How does a binder hold on to a surface where oily patches and charged groups sit side by side? This site on a bacterial deoxyribose-phosphate aldolase is mostly helical, with alanines, a tyrosine, a leucine and a methionine set among glutamate, aspartate and lysine side chains. Covering nonpolar surface is generally favorable, but stripping water from a charge is costly unless a polar partner takes its place.

Here a nanobody is changed step by step, and the best design so far serves as the parent sequence for each new variant. All structures, and all verdicts on whether binding rises, falls or holds, come from computation rather than measurement.

Target sequence: MKQDDIAKYIDHTVLAANATRDKIEQICKEADQYKFASVCVNSCWVSLCAKLLEKSEVKVCTVVGFPLGAMSSESKAYEAKKAVLAGADEVDMVINIGYLKNHDDDLVQDDITMVKAASGKATLKVIIETCLLNDEEKVRACRLAKASGADYVKTSTGFSTGGATVEDIKLMRKTVGPELGVKASGGVRTYADARAMVDAGATRIGASAGIAIVEGQHGAH

Starting nanobody: QVQLQESGGGLVQAGGSLRLSCTASGRTLSLGAMGWFRQAPGKEREFVATVILIIDYTDYADSVKGRFTISRDNAKNTVYLQMNSLKPEDTAVYYCAAALLGGTRLRTGYSYWGQGTQVTVSS

The predicted pose of the binder on its target:
């Protein structure tokens, strides 16, 4: 088969405020079984995930400044530092959308630079929240994220009015070039959804429906 | 309120070293960053170096990177600027500065300033 196994693109995601330990343990077991790229959890669950996955190739991804991005840069950076010390391999931060809309580009860059520094060698992904931006703002956010040391640009938190679109993935890929990561998230529920995002230029998928996506690739049910 | 006291300035030959100190007193738990700026005669004050206190991240102006090192002693509420390989163009009044938590930027947004200490680098 010439197409990549879709499982290796998936960050298996549980970010609901009411997630319990049992749910976190379940998603870690599932991610290891299906060989997903990562689990993606709120920062309070990082140490548990790191312990459960210590013998696995599955990475631990967390979110910081999530979902609004309007926290102080020091608070986002501290959350990232503590998460990495607790075992996070990857950090997804939310851009300061208000600063971006104000054209306070230096503040947007300072915010990302501080979180990058605090993340050490962990992968940094910057959520731009595409549903709240016009195309100029999407381009500018991606350029600022790349200039500030992001490893990925990511579409959506999943907590706002819209998720990933093929058009936005193409725009983000064009903007950041061939080497930087692009993560599609929000509303990716089926294999067809995930494949369309990968074909458009995504190199990671954030999804809570990871099992359904993988089973759709294999023709199950 | 926060007060900043610099020390360690003086005269030094080109190629030499100096170490500046800045001690913060008062409401020091409210600080997000401490750093150094300098002003040469007839020039605008310029950024030199800073540390973001809660994450221990340091930033440097390009003109001093590799020659100057900022460090701190948390027990003494003190930051240091180790200045090596000094050049005549490093001659300036050096100011310690501090920024409050919640509004910290890397190179701007400093609310508290020391009185300055003179550094003179002779050729």
């Amino acid at each position: 088969m010439k197409q990549d196994d879709i499982a290796k693109y998936i960050d298996h995601t549980v970010l609901a405020a009411n997630a319990t330990r049992d749910k976190i343990e379940q998603i870690c077991k599932e991610a290891d079984q299906y060989k997903f790229a990562s689990v993606c959890v709120n920062s309070c669950w990082v140490s548990l995930c790191a312990k459960l996955l210590e013998k696995s190739e599955v990475k631990v991804c967390t979110v910081v400044g999530f979902p609004l991005g309007a926290m102080s840069s020091e608070s986002k950076a501290y959350e990232a530092k503590k998460a990495v010390l607790a075992g996070a391999d990857e950090v997804d931060m939310v851009i300061n959308i208000g600063y971006l809309k104000n054209h306070d580009d230096d503040l947007v860059q300072d915010d990302i630079t501080m979180v990058k520094a605090a993340s050490g060698k962990a992968t940094l992904k910057v959520i731009i929240e595409t549903c709240l931006l016009n195309d100029e703002e999407k381009v500018r956010a991606c350029r600022l994220a790349k200039a500030s040391g992001a490893d990925y640009v990511k579409t959506s938190t999943g907590f706002s009015t819209g998720g990933a679109t093929v058009e936005d993935i193409k725009l983000m890929r064009k903007t950041v070039g061939p080497e930087l990561g692009v993560k599609a998230s929000g509303g990716v529920r089926t294999y067809a959804d995930a494949r369309a995002m990968v074909d458009a230029g995504a190199t990671r998928i954030g999804a809570s429906a990871g099992i359904a996506i993988v089973e759709g690739q294999h023709g199950a049910h | 309120q926060v007060q900043l006291q610099e020390s360690g300035g003086g005269l030094v030959q080109a190629g030499g070293s100096l170490r500046l100190s800045c001690t913060a007193s008062g409401r020091t738990l409210s600080l997000g960053a401490m750093g150094w700026f300098r002003q040469a005669p007839g020039k605008e004050r310029e950024f030199v170096a800073t540390v973001i206190l809660i994450i221990d991240y340091t930033d440097y102006a390009d003109s001093v990177k590799g020659r100057f090192t900022i460090s701190r002693d948390n027990a003494k509420n003190t930051v240091y600027l180790q200045m090596n390989s000094l050049k005549p163009e490093d001659t300036a009044v050096y100011y310690c500065a501090a920024a409050l938590l919640g509004g910290t930027r890397l190179r701007t947004g400093y609310s508290y300033w020391g009185q300055g200490t003179q550094v003179t680098v002779s050729s």

Residues are numbered sequentially along each chain, not by an antibody scheme. In the starting model, the nanobody's CDR2 loop lays Ile54, Ile55 and Tyr57 against the target, while CDR3 contributes Gly102, Thr104, Arg105 and Leu106.

## Step 1: Y57W

Binder Tyr57 rests on target Ala117. Swapping it for tryptophan is predicted to be harmless but no real gain, so the parent sequence stays. The larger ring lies on the same alanine and finds no additional partner.

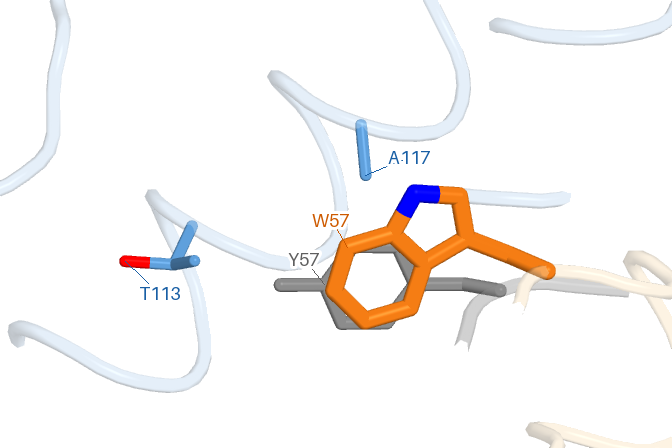
Y57W near target Thr113 and Ala117, with the old side chain in gray, the new one in orange and target residues in blue. In every panel, a dashed line is a polar contact in that particular model; the text goes by what most predictions agree on, which may be fewer bonds.

## Step 2: T104Y

Tyrosine replaces binder Thr104, which hydrogen-bonds to target Glu74. The variant scores below the parent sequence and is dropped. It cannot be placed reliably on the target, so its contacts are unknown, though a long aromatic side chain may be too bulky for this part of the loop.

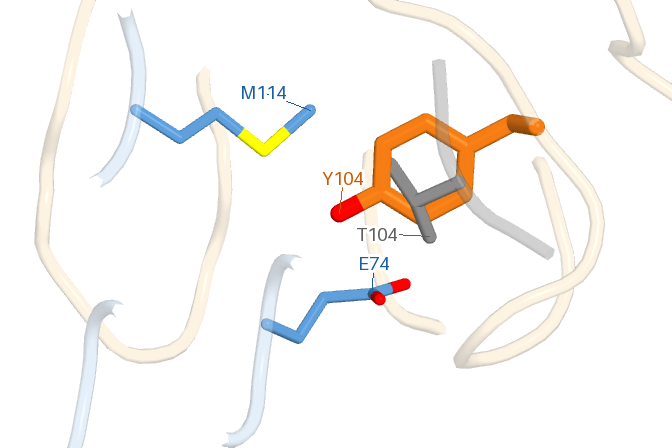
T104Y overlaid on the parent's pose, with target Glu74 and Met114.

## Step 3: I55W

Binder Ile55, nestled against target Ala77, Lys81 and Ala118, becomes tryptophan. This is predicted to diminish binding, and isoleucine stays. No dependable bound arrangement emerges. Plausibly, the space beside the two alanines suits a compact side chain better than a broad, rigid ring.

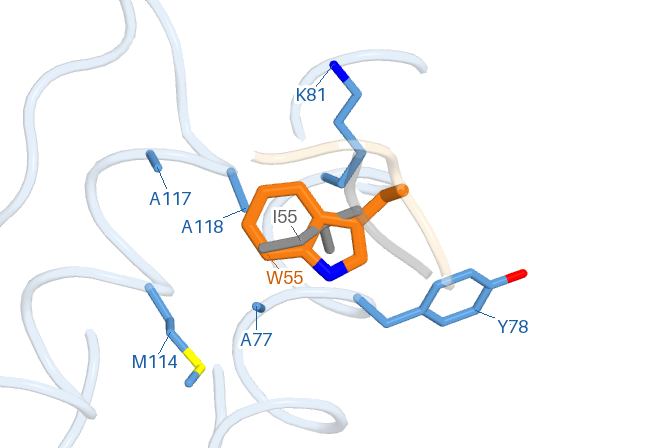
I55W among target Ala77, Tyr78, Lys81, Met114, Ala117 and Ala118.

## Step 4: R105L

Binder Arg105 leans on target Leu107, and this step turns it into leucine. Predicted affinity is lower, so the substitution is discarded. The variant's position on the target is uncertain, but the result suggests that a nonpolar neighbor is not reason enough to give up arginine's reach and charge.

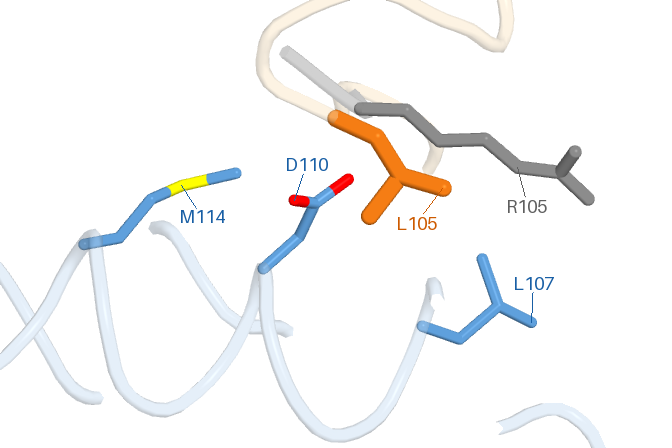
R105L beside target Leu107, Asp110 and Met114.

## Step 5: L106I

Binder Leu106 sits against target Asp110, Thr113 and Met114. Its isomer, isoleucine, is predicted to stabilize the complex and enters the parent sequence.

Ile106 keeps those neighbors and adds a backbone hydrogen bond to Asp110. Nearby, binder Thr104 trades its hydrogen bond to target Glu74 for one to Ser73, and now touches target Leu107 and Asp110. Isoleucine branches closer to the backbone than leucine does, which may favor a loop shape that fits the site better.

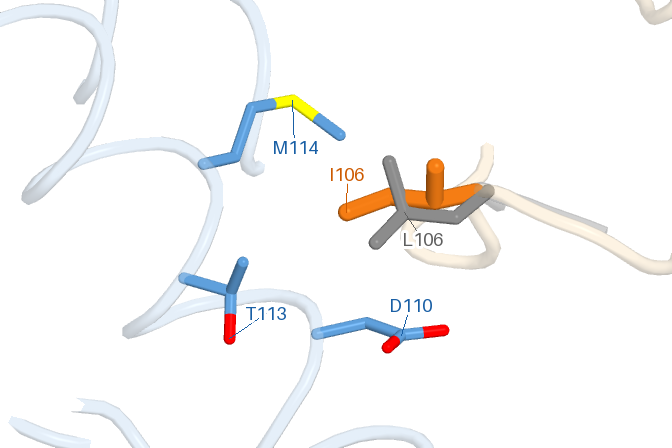
L106I against target Asp110, Thr113 and Met114.

## Step 6: I54K+G102H+R105F

Binder Ile54 contacts target Glu74 and Tyr78, and the Gly102 backbone hydrogen-bonds to that glutamate. Binder Arg105, still on target Leu107, also forms a salt bridge with target Asp106 in this parent. With lysine, histidine and phenylalanine in their respective places, the design scores far below the parent sequence and is set aside.

There is no trustworthy model of the complex, and no single substitution can be blamed. A new charge at a packing position, the loss of glycine's flexibility and the removal of a salt bridge could each contribute.

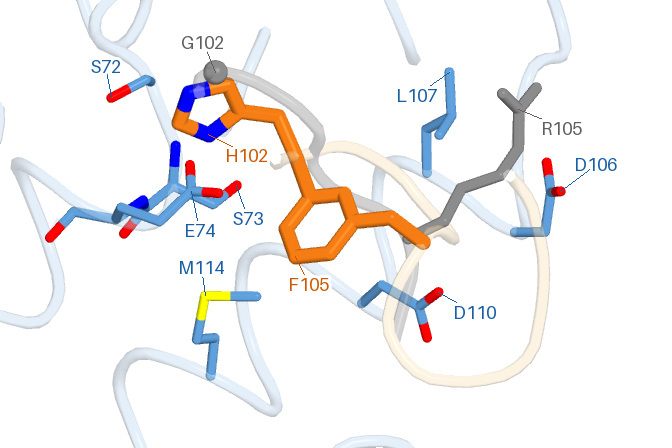
R105F and G102H overlaid on the parent's pose, with target residues including Glu74, Asp106, Leu107 and Asp110.

## Step 7: Y57W

Tryptophan again replaces binder Tyr57 over target Ala117, now with Ile106 present. This time it is predicted to be helpful, and it is carried forward. The ring still touches only Ala117, so the contacts do not explain the difference from step 1. Perhaps the altered CDR3 seats the nanobody so that a broader ring covers the alanine better.

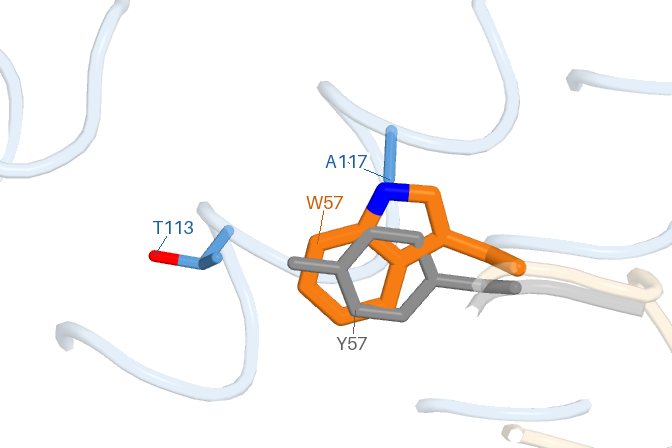
Y57W next to target Thr113 and Ala117.

## Step 8: L101S

Binder Leu101, which only grazes target Glu74, becomes serine. Predicted affinity is higher, and Ser101 joins the parent sequence. Its contact with Glu74 is just as marginal, leaving no new interaction to credit. A small polar residue may simply be more comfortable than leucine at the edge of an acidic patch.

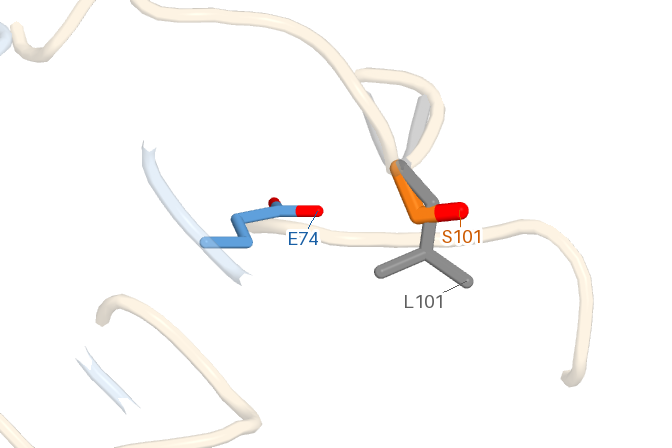
L101S near target Glu74.

## Step 9: I54Y+I55W+W57I

All three substitutions fall in CDR2. Binder Ile54 lies on target Glu74 and Tyr78, and binder Trp57 on target Ala117. Between them, Ile55 meets target Ala77, Lys81 and Ala118, with a backbone hydrogen bond to the lysine. The combination is predicted to be very harmful and is not kept.

The variant has no convincing placement on the target. I55W is a natural suspect because it was unfavorable alone, but the other two changes may add to the loss.

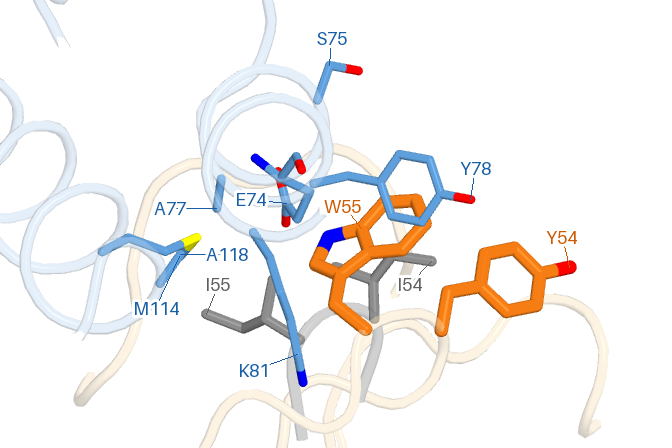
I55W and I54Y with target residues including Glu74, Ala77, Tyr78, Lys81 and Ala118.

## Step 10: G32N+G103R+R105Y

Binder Gly32, in CDR1, brushes target Glu74, while binder Gly103 skims target Ser73 and Glu74. Binder Arg105 pairs with target Asp106 and rests on Leu107. Changing them to asparagine, arginine and tyrosine is predicted to destabilize the complex substantially, so the parent sequence stands.

Asn32 now presses against Glu74, but Arg103 hardly reaches it despite the opposite charge. Tyr105 keeps the Leu107 contact without the salt bridge. That loss, or reduced backbone freedom at the former glycines, could account for the decline.

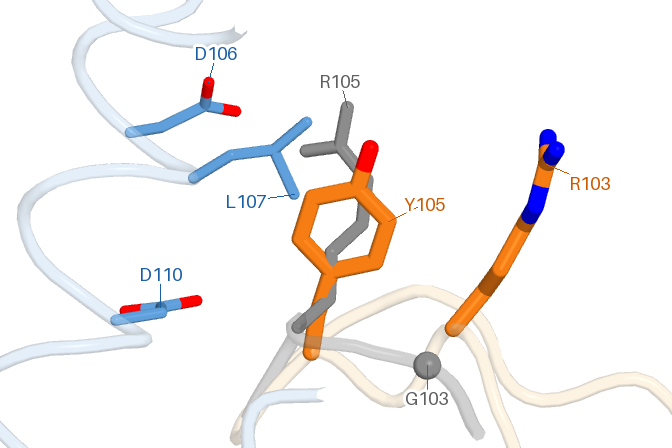
R105Y and G103R with target Asp106, Leu107 and Asp110.

## Step 11: W57Y+R105L+I106L

This step undoes two accepted substitutions and repeats R105L. Beforehand, binder Trp57 covers target Ala117, binder Arg105 engages target Asp106 and Leu107, and binder Ile106 touches target Asp110 and Thr113, its backbone bonded to the aspartate. Predicted affinity is much lower, and none of the changes is adopted.

Tyr57 stays on Ala117, while Leu105 shifts to target Glu74 and Met114, leaving no salt bridge. Leu106 regains Met114 but lacks the backbone bond, and binder Thr104 loses hold of target Ser73 and Asp111. Extra nonpolar contact apparently fails to make up for the lost polar interactions.

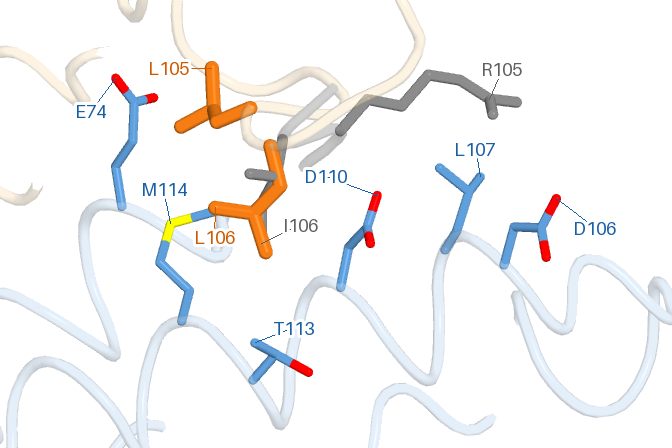
I106L and R105L amid target Glu74, Asp106, Leu107, Asp110, Thr113 and Met114.

## Step 12: L29E+A99Q+T104V

Binder Leu29 and Ala99 make no consistent contact with the target. Binder Thr104 hydrogen-bonds to target Ser73 and also touches the target's Tyr99, Leu107, Asp110 and Asp111. Together, the three substitutions are predicted to boost binding, and all pass into the parent sequence.

Glu29 and Gln99 likewise find no lasting partner on the target. Val104, shaped like threonine but without its hydroxyl, now lies against target Glu74, and the backbones of both Val104 and binder Gly103 hydrogen-bond to that glutamate. This rearrangement is a plausible source of the gain, although T104V was not tested alone.

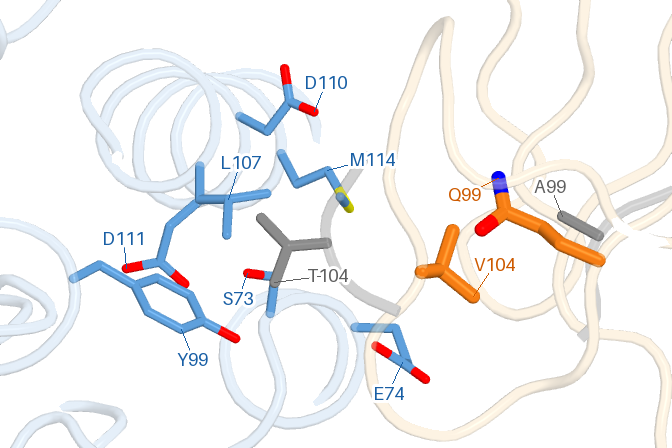
T104V and A99Q with target residues including Ser73, Glu74, Tyr99, Leu107 and Asp110.

## Step 13: I55L

Binder Ile55 now fits against target Ala77, Tyr78, Lys81 and Ala118, with its backbone bonded to the lysine. Leucine here scores below the parent sequence and is rejected. It preserves the hydrogen bond and the contacts with Ala77 and Tyr78, but loses the packing against Lys81 and Ala118. Since the two side chains are the same size, shape seems to matter here as well as bulk.

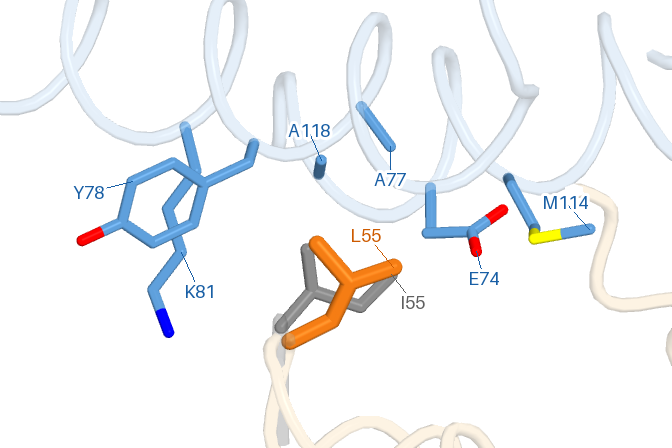
I55L among target Glu74, Ala77, Tyr78, Lys81, Met114 and Ala118.

## Step 14: I54L

The same exchange is made at binder Ile54, which rests on target Glu74 and Tyr78. Predicted binding is essentially unchanged, and the parent sequence keeps isoleucine. Leu54 touches the same residues, although neighboring Ile55 loses its packing against target Lys81. Position 54 appears less particular about branching than position 55.

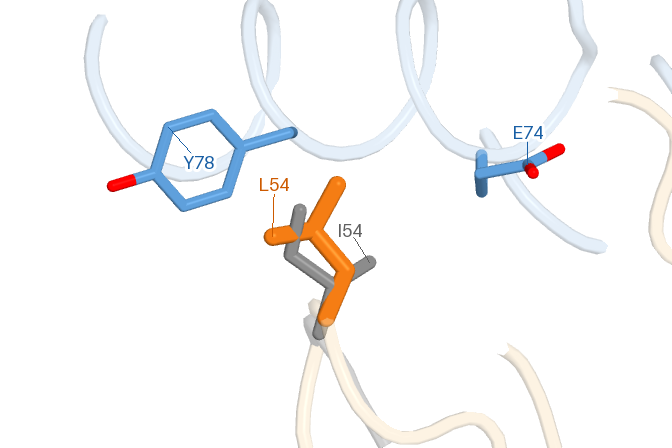
I54L against target Glu74 and Tyr78.

## The resulting design

The best design is the one from step 12, carrying L29E+Y57W+A99Q+L101S+T104V+L106I. Its predicted binding is far better than that of the starting nanobody, and its interface is modelled with moderate confidence.

Final sequence: QVQLQESGGGLVQAGGSLRLSCTASGRTESLGAMGWFRQAPGKEREFVATVILIIDWTDYADSVKGRFTISRDNAKNTVYLQMNSLKPEDTAVYYCAAQLSGGVRIRTGYSYWGQGTQVTVSS

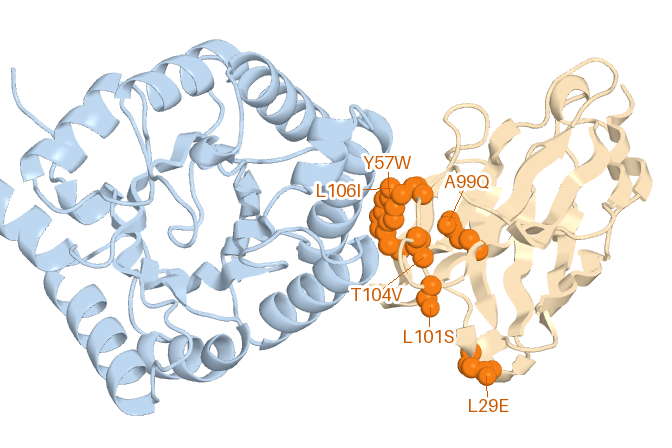
The whole final complex, with the target in pale blue, the binder in pale orange and side chains that differ from the start as orange spheres.

## What this target wants

In CDR2, the predictions favor nonpolar side chains of the appropriate shape. Binder position 55 prefers isoleucine to leucine or tryptophan against target Ala77, Tyr78, Lys81 and Ala118. Position 54 accepts isoleucine or leucine. At position 57, tryptophan over target Ala117 is favored, though its advantage appeared only once Ile106 was present.

In CDR3, they favor meeting the target's acids with backbone hydrogen bonds: binder Gly102, Gly103 and Val104 to target Glu74, and binder Ile106 to target Asp110, with its side chain on Thr113 and Met114. Serine is preferred to leucine at peripheral position 101. Arginine is worth keeping at 105, over target Leu107, since every variant without it fared worse, even though its salt bridge is absent from the final model.

The predictions argue against tryptophan or leucine at 55, tyrosine at 104 and leucine at 105. Large replacements for Gly102 and Gly103 also look risky, although they were tried only alongside other substitutions.